Biochemist: The target is a bacterial polyketide cyclase: MMTVLPSKTLSISIERRPEEVYAYVTNPVNFPEWVTSFVKSIRRSGEEWIVETTEAPITLKFVDNNDYGVADHWVTIATGQTILNPMRVVPNGSGCEVVFTAYRQSGVSEESFANDTAMIESDLRTLKRIMEK

The starting minibinder is: MIVNVDMVADERFITARVYDEDGNFLKEITVPNKLGMASLMKALRPLFRYLRELLYSRGEDEAEVRIRYRDVEGEVYENSERLRIRRRGQ

Computed backbone of the complex, before any changes:
Amino acid sequence: MMTVLPSKTLSISIERRPEEVYAYVTNPVNFPEWVTSFVKSIRRSGEEWIVETTEAPITLKFVDNNDYGVADHWVTIATGQTILNPMRVVPNGSGCEVVFTAYRQSGVSEESFANDTAMIESDLRTLKRIMEK
Amino acid sequence: MIVNVDMVADERFITARVYDEDGNFLKEITVPNKLGMASLMKALRPLFRYLRELLYSRGEDEAEVRIRYRDVEGEVYENSERLRIRRRGQ
Repeated sequence: MMTVLPSKTLSISIERRPEEVYAYVTNPVNFPEWVTSFVKSIRRSGEEWIVETTEAPITLKFVDNNDYGVADHWVTIATGQTILNPMRVVPNGSGCEVVFTAYRQSGVSEESFANDTAMIESDLRTLKRIMEK
Repeated sequence: MIVNVDMVADERFITARVYDEDGNFLKEITVPNKLGMASLMKALRPLFRYLRELLYSRGEDEAEVRIRYRDVEGEVYENSERLRIRRRGQ
């Protein structure tokens, strides 16, 4: 059986070198600085990162650092269920484009999904402001 | 300390039952199930609030929280989380 979830791909152009933005977003220590709507704090545990959120703690793990701009990361909740957040930092002229795809998981209303994507857009605008400062 | 949590979802509710290492029942938390990950996250919030309160009341700084979750489709998930609290004056 093949199932495709509704999705929305978000992006923002940042006037900063791709490698600098990539290094910033793939360093989980920086999450509380730009993912301000959800993240309270973060700490390292072995090779994983524990994120205190406005709800319950989650575990964050990025794919290995790479030269292709792949910033995909896995979010695992306390039950062990895991979500992939595909994310890319790609060249755009002398700057970059940050790309994030959100999926509407089963049971999520259209309104809730729209609210989630709006929060992601706000966080991306925060990232842009930080990087272009 | 070690805490075991059994979580079960049916189409109406998600129920979490908390046990200590020796299997003694400590607490039951039940929330409405509106299905999906969002509803599960909302069940986890009061669970972790209780667990933090439990650590505080017992003078413990951290716990290994072992969770077994059966969803509405009967799929079973198991995971362990390390829960830590900070005490004033430490």

Structural biologist: All structures here, and all verdicts on whether binding rises, falls or holds, are computed rather than measured.

Biochemist: Do Met37Asp and Arg84Met together strengthen binding over the starting design?

Structural biologist: No, predicted binding weakens, so the start remains our working design. Met37, in the binder's helix, lies against target Ile77 and Ile83, while Arg84, in its fifth strand, sits near the like-charged target Arg43. The mutant cannot be placed reliably. A charge beside two isoleucines is plausibly costly, but the two effects can't be separated.

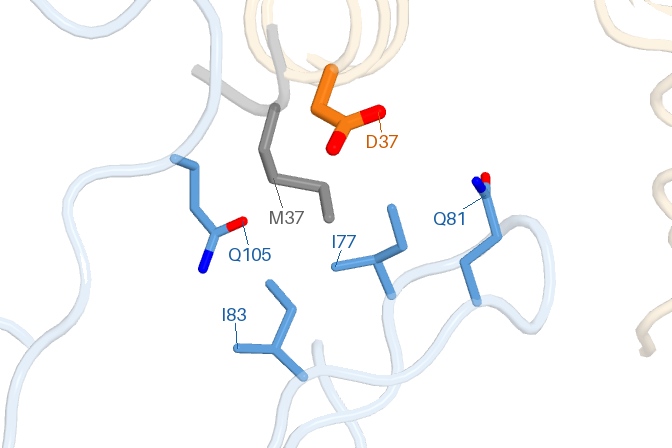
Met37Asp, with the old side chain gray, the new one orange, and target residues, including Ile77 and Ile83, blue. The close-ups each come from a single predicted structure, whose polar contacts are dashed; some don't hold up in repeat predictions, and the text doesn't count them.

Biochemist: Is the mutant with Glu73Asp and Glu81Asn a tighter or a looser binder?

Structural biologist: Tighter, by prediction, and it becomes the working design. In the fifth strand, Asn81 keeps the glutamate's contact with target Ala78 and adds a hydrogen bond to its backbone. Binder Met37 gains a backbone hydrogen bond with target Ser106, and binder Ala38 meets target Val108. Loop position 73 makes no lasting contact either way, though neither mutation can be credited alone.

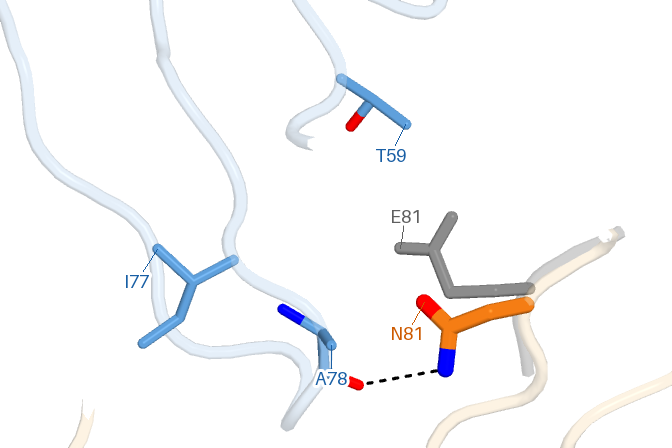
Glu81Asn beside target Ile77 and Ala78.

Biochemist: True or false: Leu44Ala would boost affinity.

Structural biologist: False; predicted affinity goes down. Leu44 reaches from the helix to target Ile77 and Ala78, whereas alanine only grazes target Ala56. A methyl group is probably too small to cover this nonpolar patch.

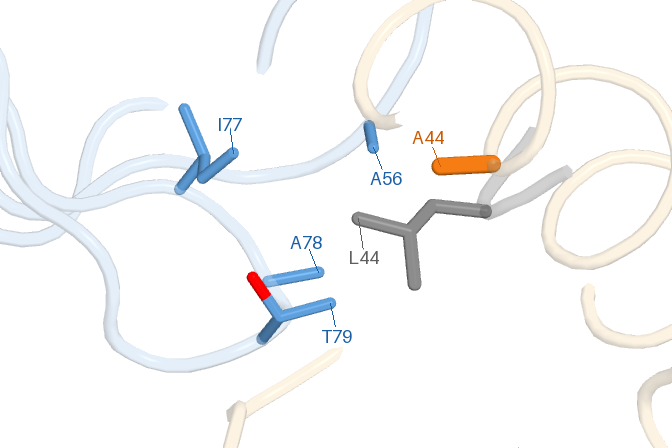
Leu44Ala with target Ala56, Ile77 and Ala78.

Biochemist: Does Gly36Tyr bring stronger binding?

Structural biologist: No, modelled binding weakens. This loop glycine just brushes target Ser106 and Gly107. Tyrosine reaches target Asp116, but the binder shifts, losing the backbone bond to target Ser106 and some packing against target Val108 and Ile77. The ring may be too bulky for the previous fit.

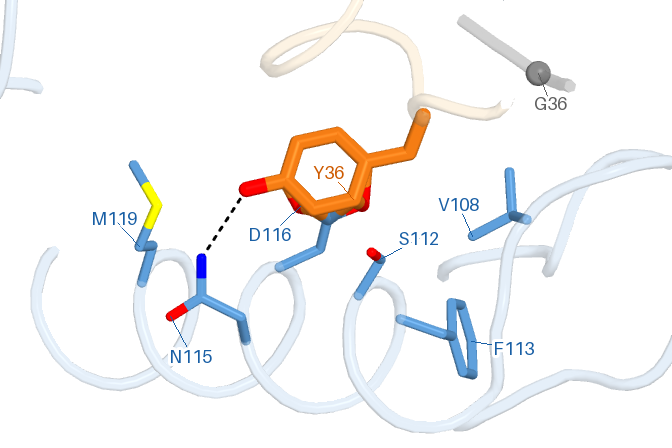
Gly36Tyr near target Val108 and Asp116, with the old binder laid onto the new pose.

Biochemist: With Leu44Asn and Ile67Gly, is binding tighter or looser?

Structural biologist: Far looser, as computed. Leu44 covers target Ile77 and Ala78, and Ile67, in the binder's fourth strand, also rests on that alanine. With a polar amide at one position and no side chain at the other, no dependable binding arrangement emerges, presumably because so much hydrophobic surface is gone.

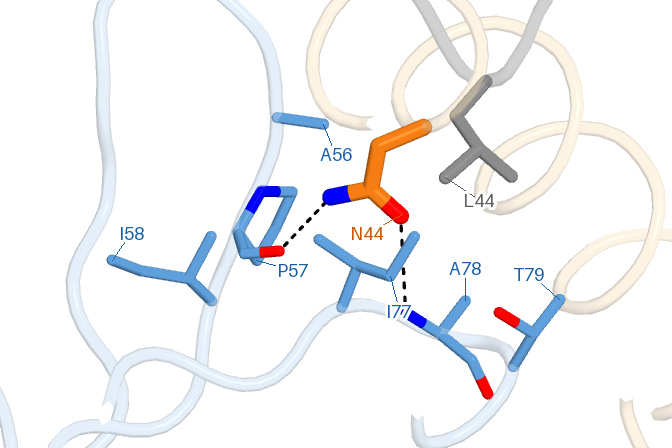
Leu44Asn with target Ile77, Ala78 and Thr79.

Biochemist: True or false: Met37Ala would raise affinity.

Structural biologist: False; it is predicted to fall. Methionine spans target Ile77 and Ile83, while alanine merely skims target Val108, and binder Leu44 loses target Ile77 too. The length of the nonpolar side chain seems to matter.

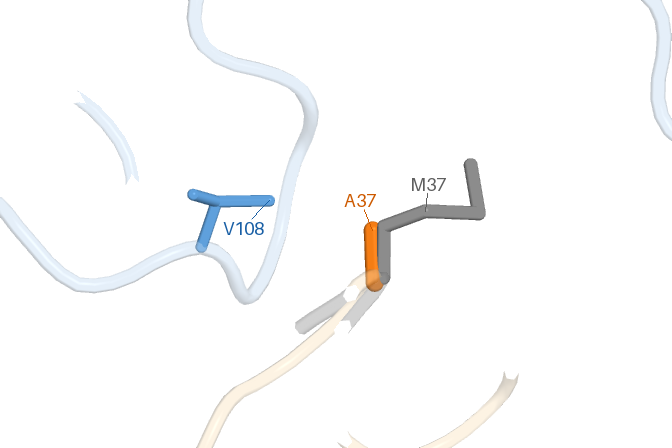
Met37Ala near target Val108, with the old binder laid onto the new pose.

Biochemist: Does Arg84Pro make binding stronger?

Structural biologist: No; predicted binding about matches the working design, which stays as it is. Proline still touches target Arg43 and removes the repulsion, but binder Arg82 loses its backbone hydrogen bond to that residue. The gains and losses may cancel.

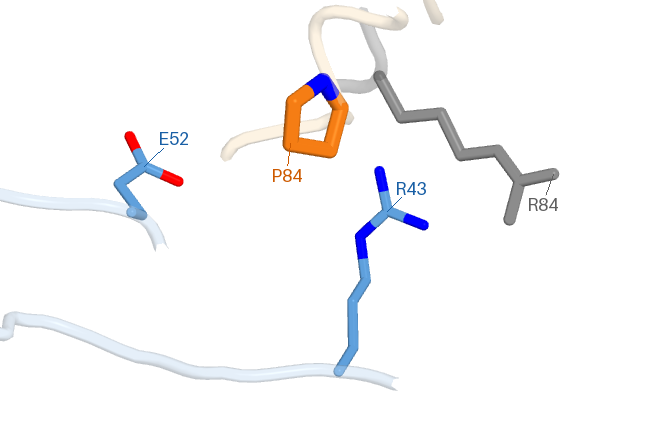
Arg84Pro with target Arg43 and Glu52.

Biochemist: Is Arg52Met with Arg84Glu tighter or looser than the working design?

Structural biologist: Neither; computed affinity is similar, so neither mutation is kept. Glu84 forms a salt bridge with target Arg43, but Met52, in the helix, gives up the arginine's bridge to target Glu52. It looks like one ion pair traded for another.

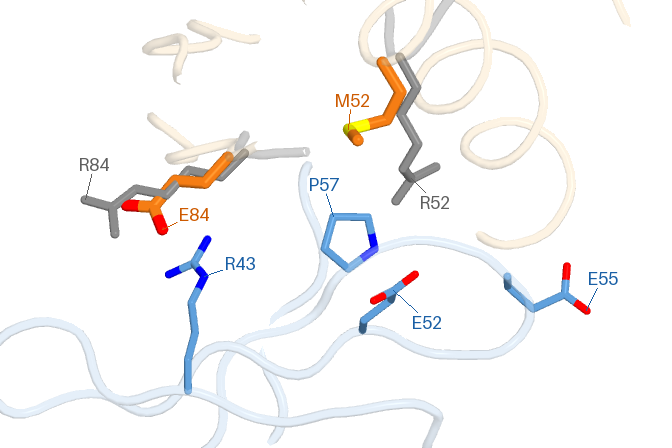
Arg52Met and Arg84Glu with target Arg43 and Glu52.

Biochemist: True or false: Ala38Gln would improve affinity.

Structural biologist: False; expected affinity stays about level, and alanine remains. This helix position swaps packing against target Val108 for a hydrogen bond to target Asp116. Such a bond competes with water and may bring little net gain.

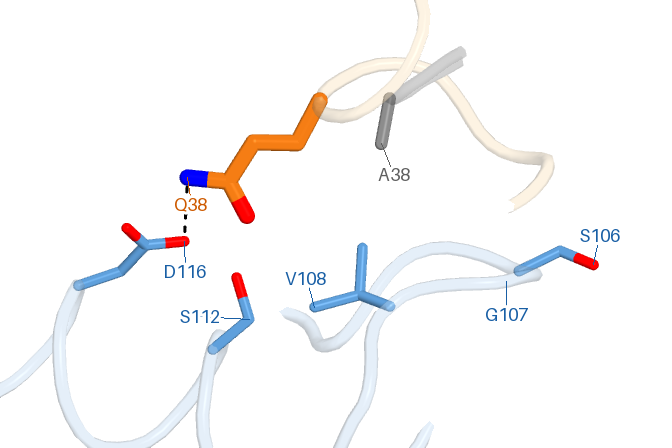
Ala38Gln with target Val108 and Asp116.

Biochemist: Does Tyr77Leu strengthen binding?

Structural biologist: No; modelled binding is much the same, so tyrosine stays. Both side chains lean from the fifth strand onto target Gln81, suggesting that a sizeable nonpolar group can do the ring's job.

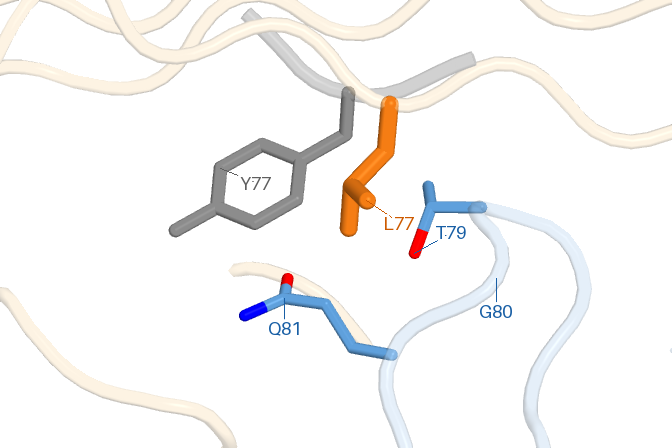
Tyr77Leu with target Thr79, Gly80 and Gln81.

Biochemist: Is the Pro46Phe mutant tighter or looser?

Structural biologist: Far tighter in the prediction, and it is the new working design. Neither residue has a stable contact with the target, so direct contacts don't explain it. The binder repositions: its Leu35 gains packing and a backbone hydrogen bond with target Ser109, and its Met37 leaves target Ile83 and Ser106 for Val108. Proline lacks the backbone NH that helices use for hydrogen bonding, so replacing it may let this helix settle into a better shape.

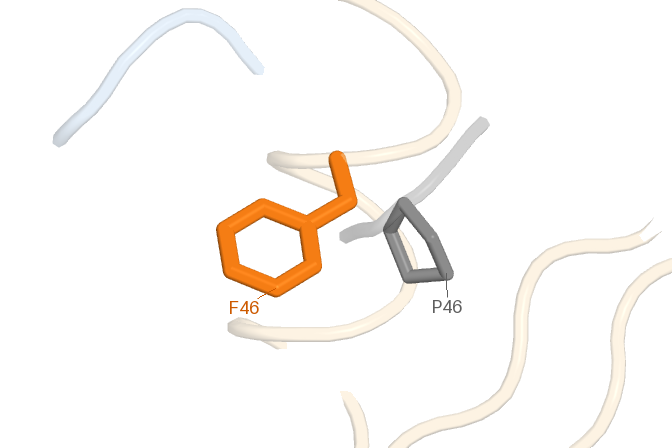
Pro46Phe, with no target residue close enough to draw.

Biochemist: Does Asn81Glu, restoring the starting residue, give stronger binding?

Structural biologist: Yes, stronger binding is predicted, and the mutation is carried forward. Glutamate still touches target Ala78 but loses the hydrogen bond to its backbone. Along the binder's helix, Met41 gains target Glu55 and Ala56 and Lys42 gains target Glu55, while Phe48 and Arg49 lose contacts in that region. Releasing the bond may let the helix sit better in this pose, and it cautions against crediting the earlier gain to Asn81.

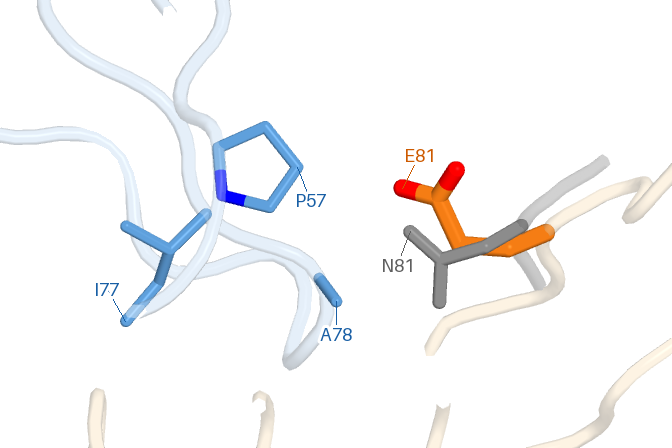
Asn81Glu with target Pro57, Ile77 and Ala78.

Biochemist: True or false: Tyr77Glu would boost affinity.

Structural biologist: False; computed affinity drops sharply. Tyrosine now covers target Thr79 and Gln81. Glutamate touches target Gly80 and hydrogen-bonds to Gln81, but the binder moves and its loop loses backbone bonds to target Ser109 and Ser112. Since leucine is tolerated, albeit in an earlier design, nonpolar bulk is probably what counts here.

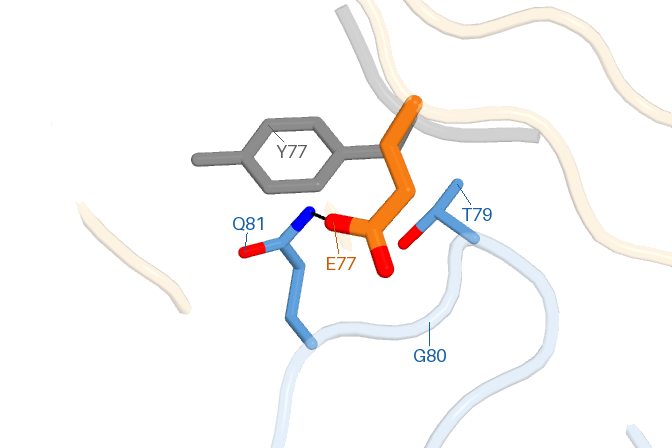
Tyr77Glu with target Thr79, Gly80 and Gln81, the old binder laid onto the new pose.

Biochemist: Does Ala38Glu make binding stronger?

Structural biologist: No; predicted binding hardly changes, and we keep alanine. It has only a glancing contact with target Glu55, while glutamate comes near the like-charged target Asp116. Water may screen that repulsion, and a tolerant position fits the glutamine result too.

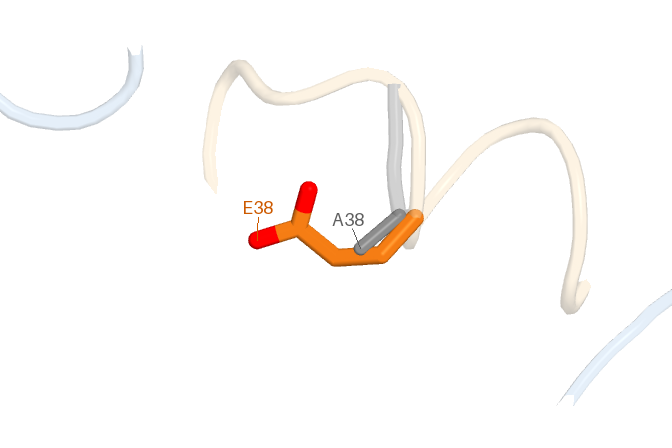
Ala38Glu, with no target residue close enough to draw.

Biochemist: Is Tyr69Asn tighter or looser than the working design?

Structural biologist: Much looser, as modelled. In the fourth strand, asparagine retains tyrosine's contact with target Thr79 and adds a hydrogen bond to target Gln81. Yet binder Lys34 and Leu35 lose their backbone bonds to target Ser112 and Ser109, respectively. The large ring may support the seating that lets this loop engage.

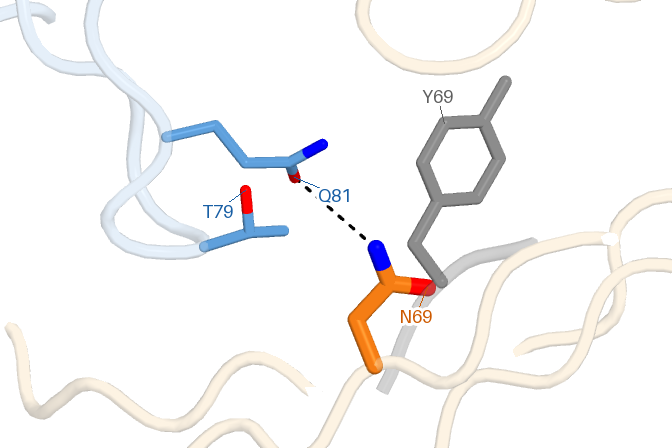
Tyr69Asn with target Thr79 and Gln81.

Biochemist: True or false: Leu35Asp with Glu81Leu would raise affinity.

Structural biologist: False; predicted affinity falls steeply. Leu35 rests against target Ser109, and its backbone bonds to target Ser109 and Ser112. Aspartate scarcely reaches that stretch, and the binder shifts. Position 81 touches target Ala78 either way, so the loop mutation is the likelier cause, though it isn't isolated.

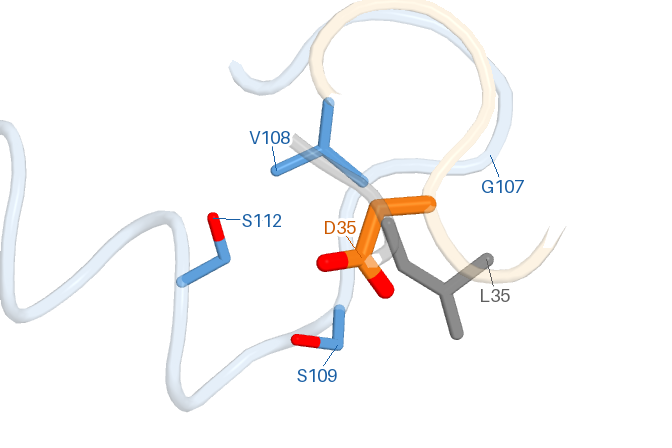
Leu35Asp with target Val108, Ser109 and Ser112.

Biochemist: Which design is best overall?

Structural biologist: The one carrying Pro46Phe and Glu73Asp, with position 81 back at glutamate. It is predicted to bind far better than the start, with a confidently modelled interface: MIVNVDMVADERFITARVYDEDGNFLKEITVPNKLGMASLMKALRFLFRYLRELLYSRGEDEAEVRIRYRDVDGEVYENSERLRIRRRGQ

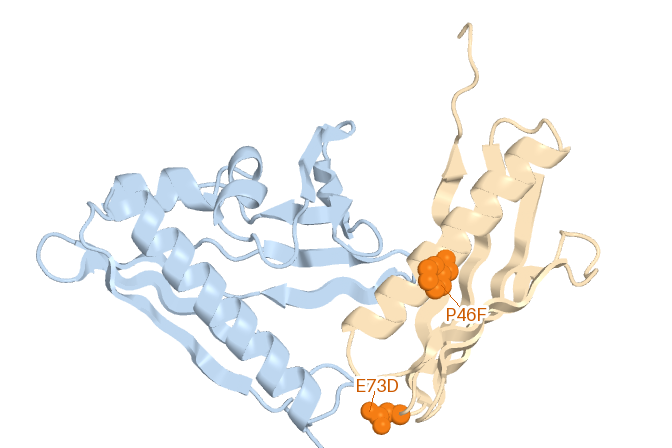
The final complex, with the target pale blue, the binder pale orange, and the Pro46Phe and Glu73Asp side chains as orange spheres.

Biochemist: So what does this target want from a binder?

Structural biologist: The predictions favor substantial nonpolar side chains over target Ile77, Ala78 and Thr79, supplied by binder Leu40, Leu44, Phe48, Ile67, Tyr69 and Tyr77. They also favor a second hold on target residues 106 to 112. There the binder uses backbone hydrogen bonds from Lys34 and Leu35, packing from Leu35 and the long Met37, and hydrogen bonds from Asp71 and Asp73. The binder's helix does better with phenylalanine than proline at 46, and its Met41, Lys42 and Arg45 meet target Glu55, the arginine through a salt bridge. Several of these roles rest on the modelled structure alone.

Binder positions 38 and 84 appear tolerant. The predictions disfavor shrinking Met37 or Leu44, putting a large ring at Gly36, replacing Tyr69 or Tyr77 with a smaller polar residue, and probably placing a negative charge at 35 or 37. On this surface, an added hydrogen bond is not expected to make up for lost nonpolar bulk.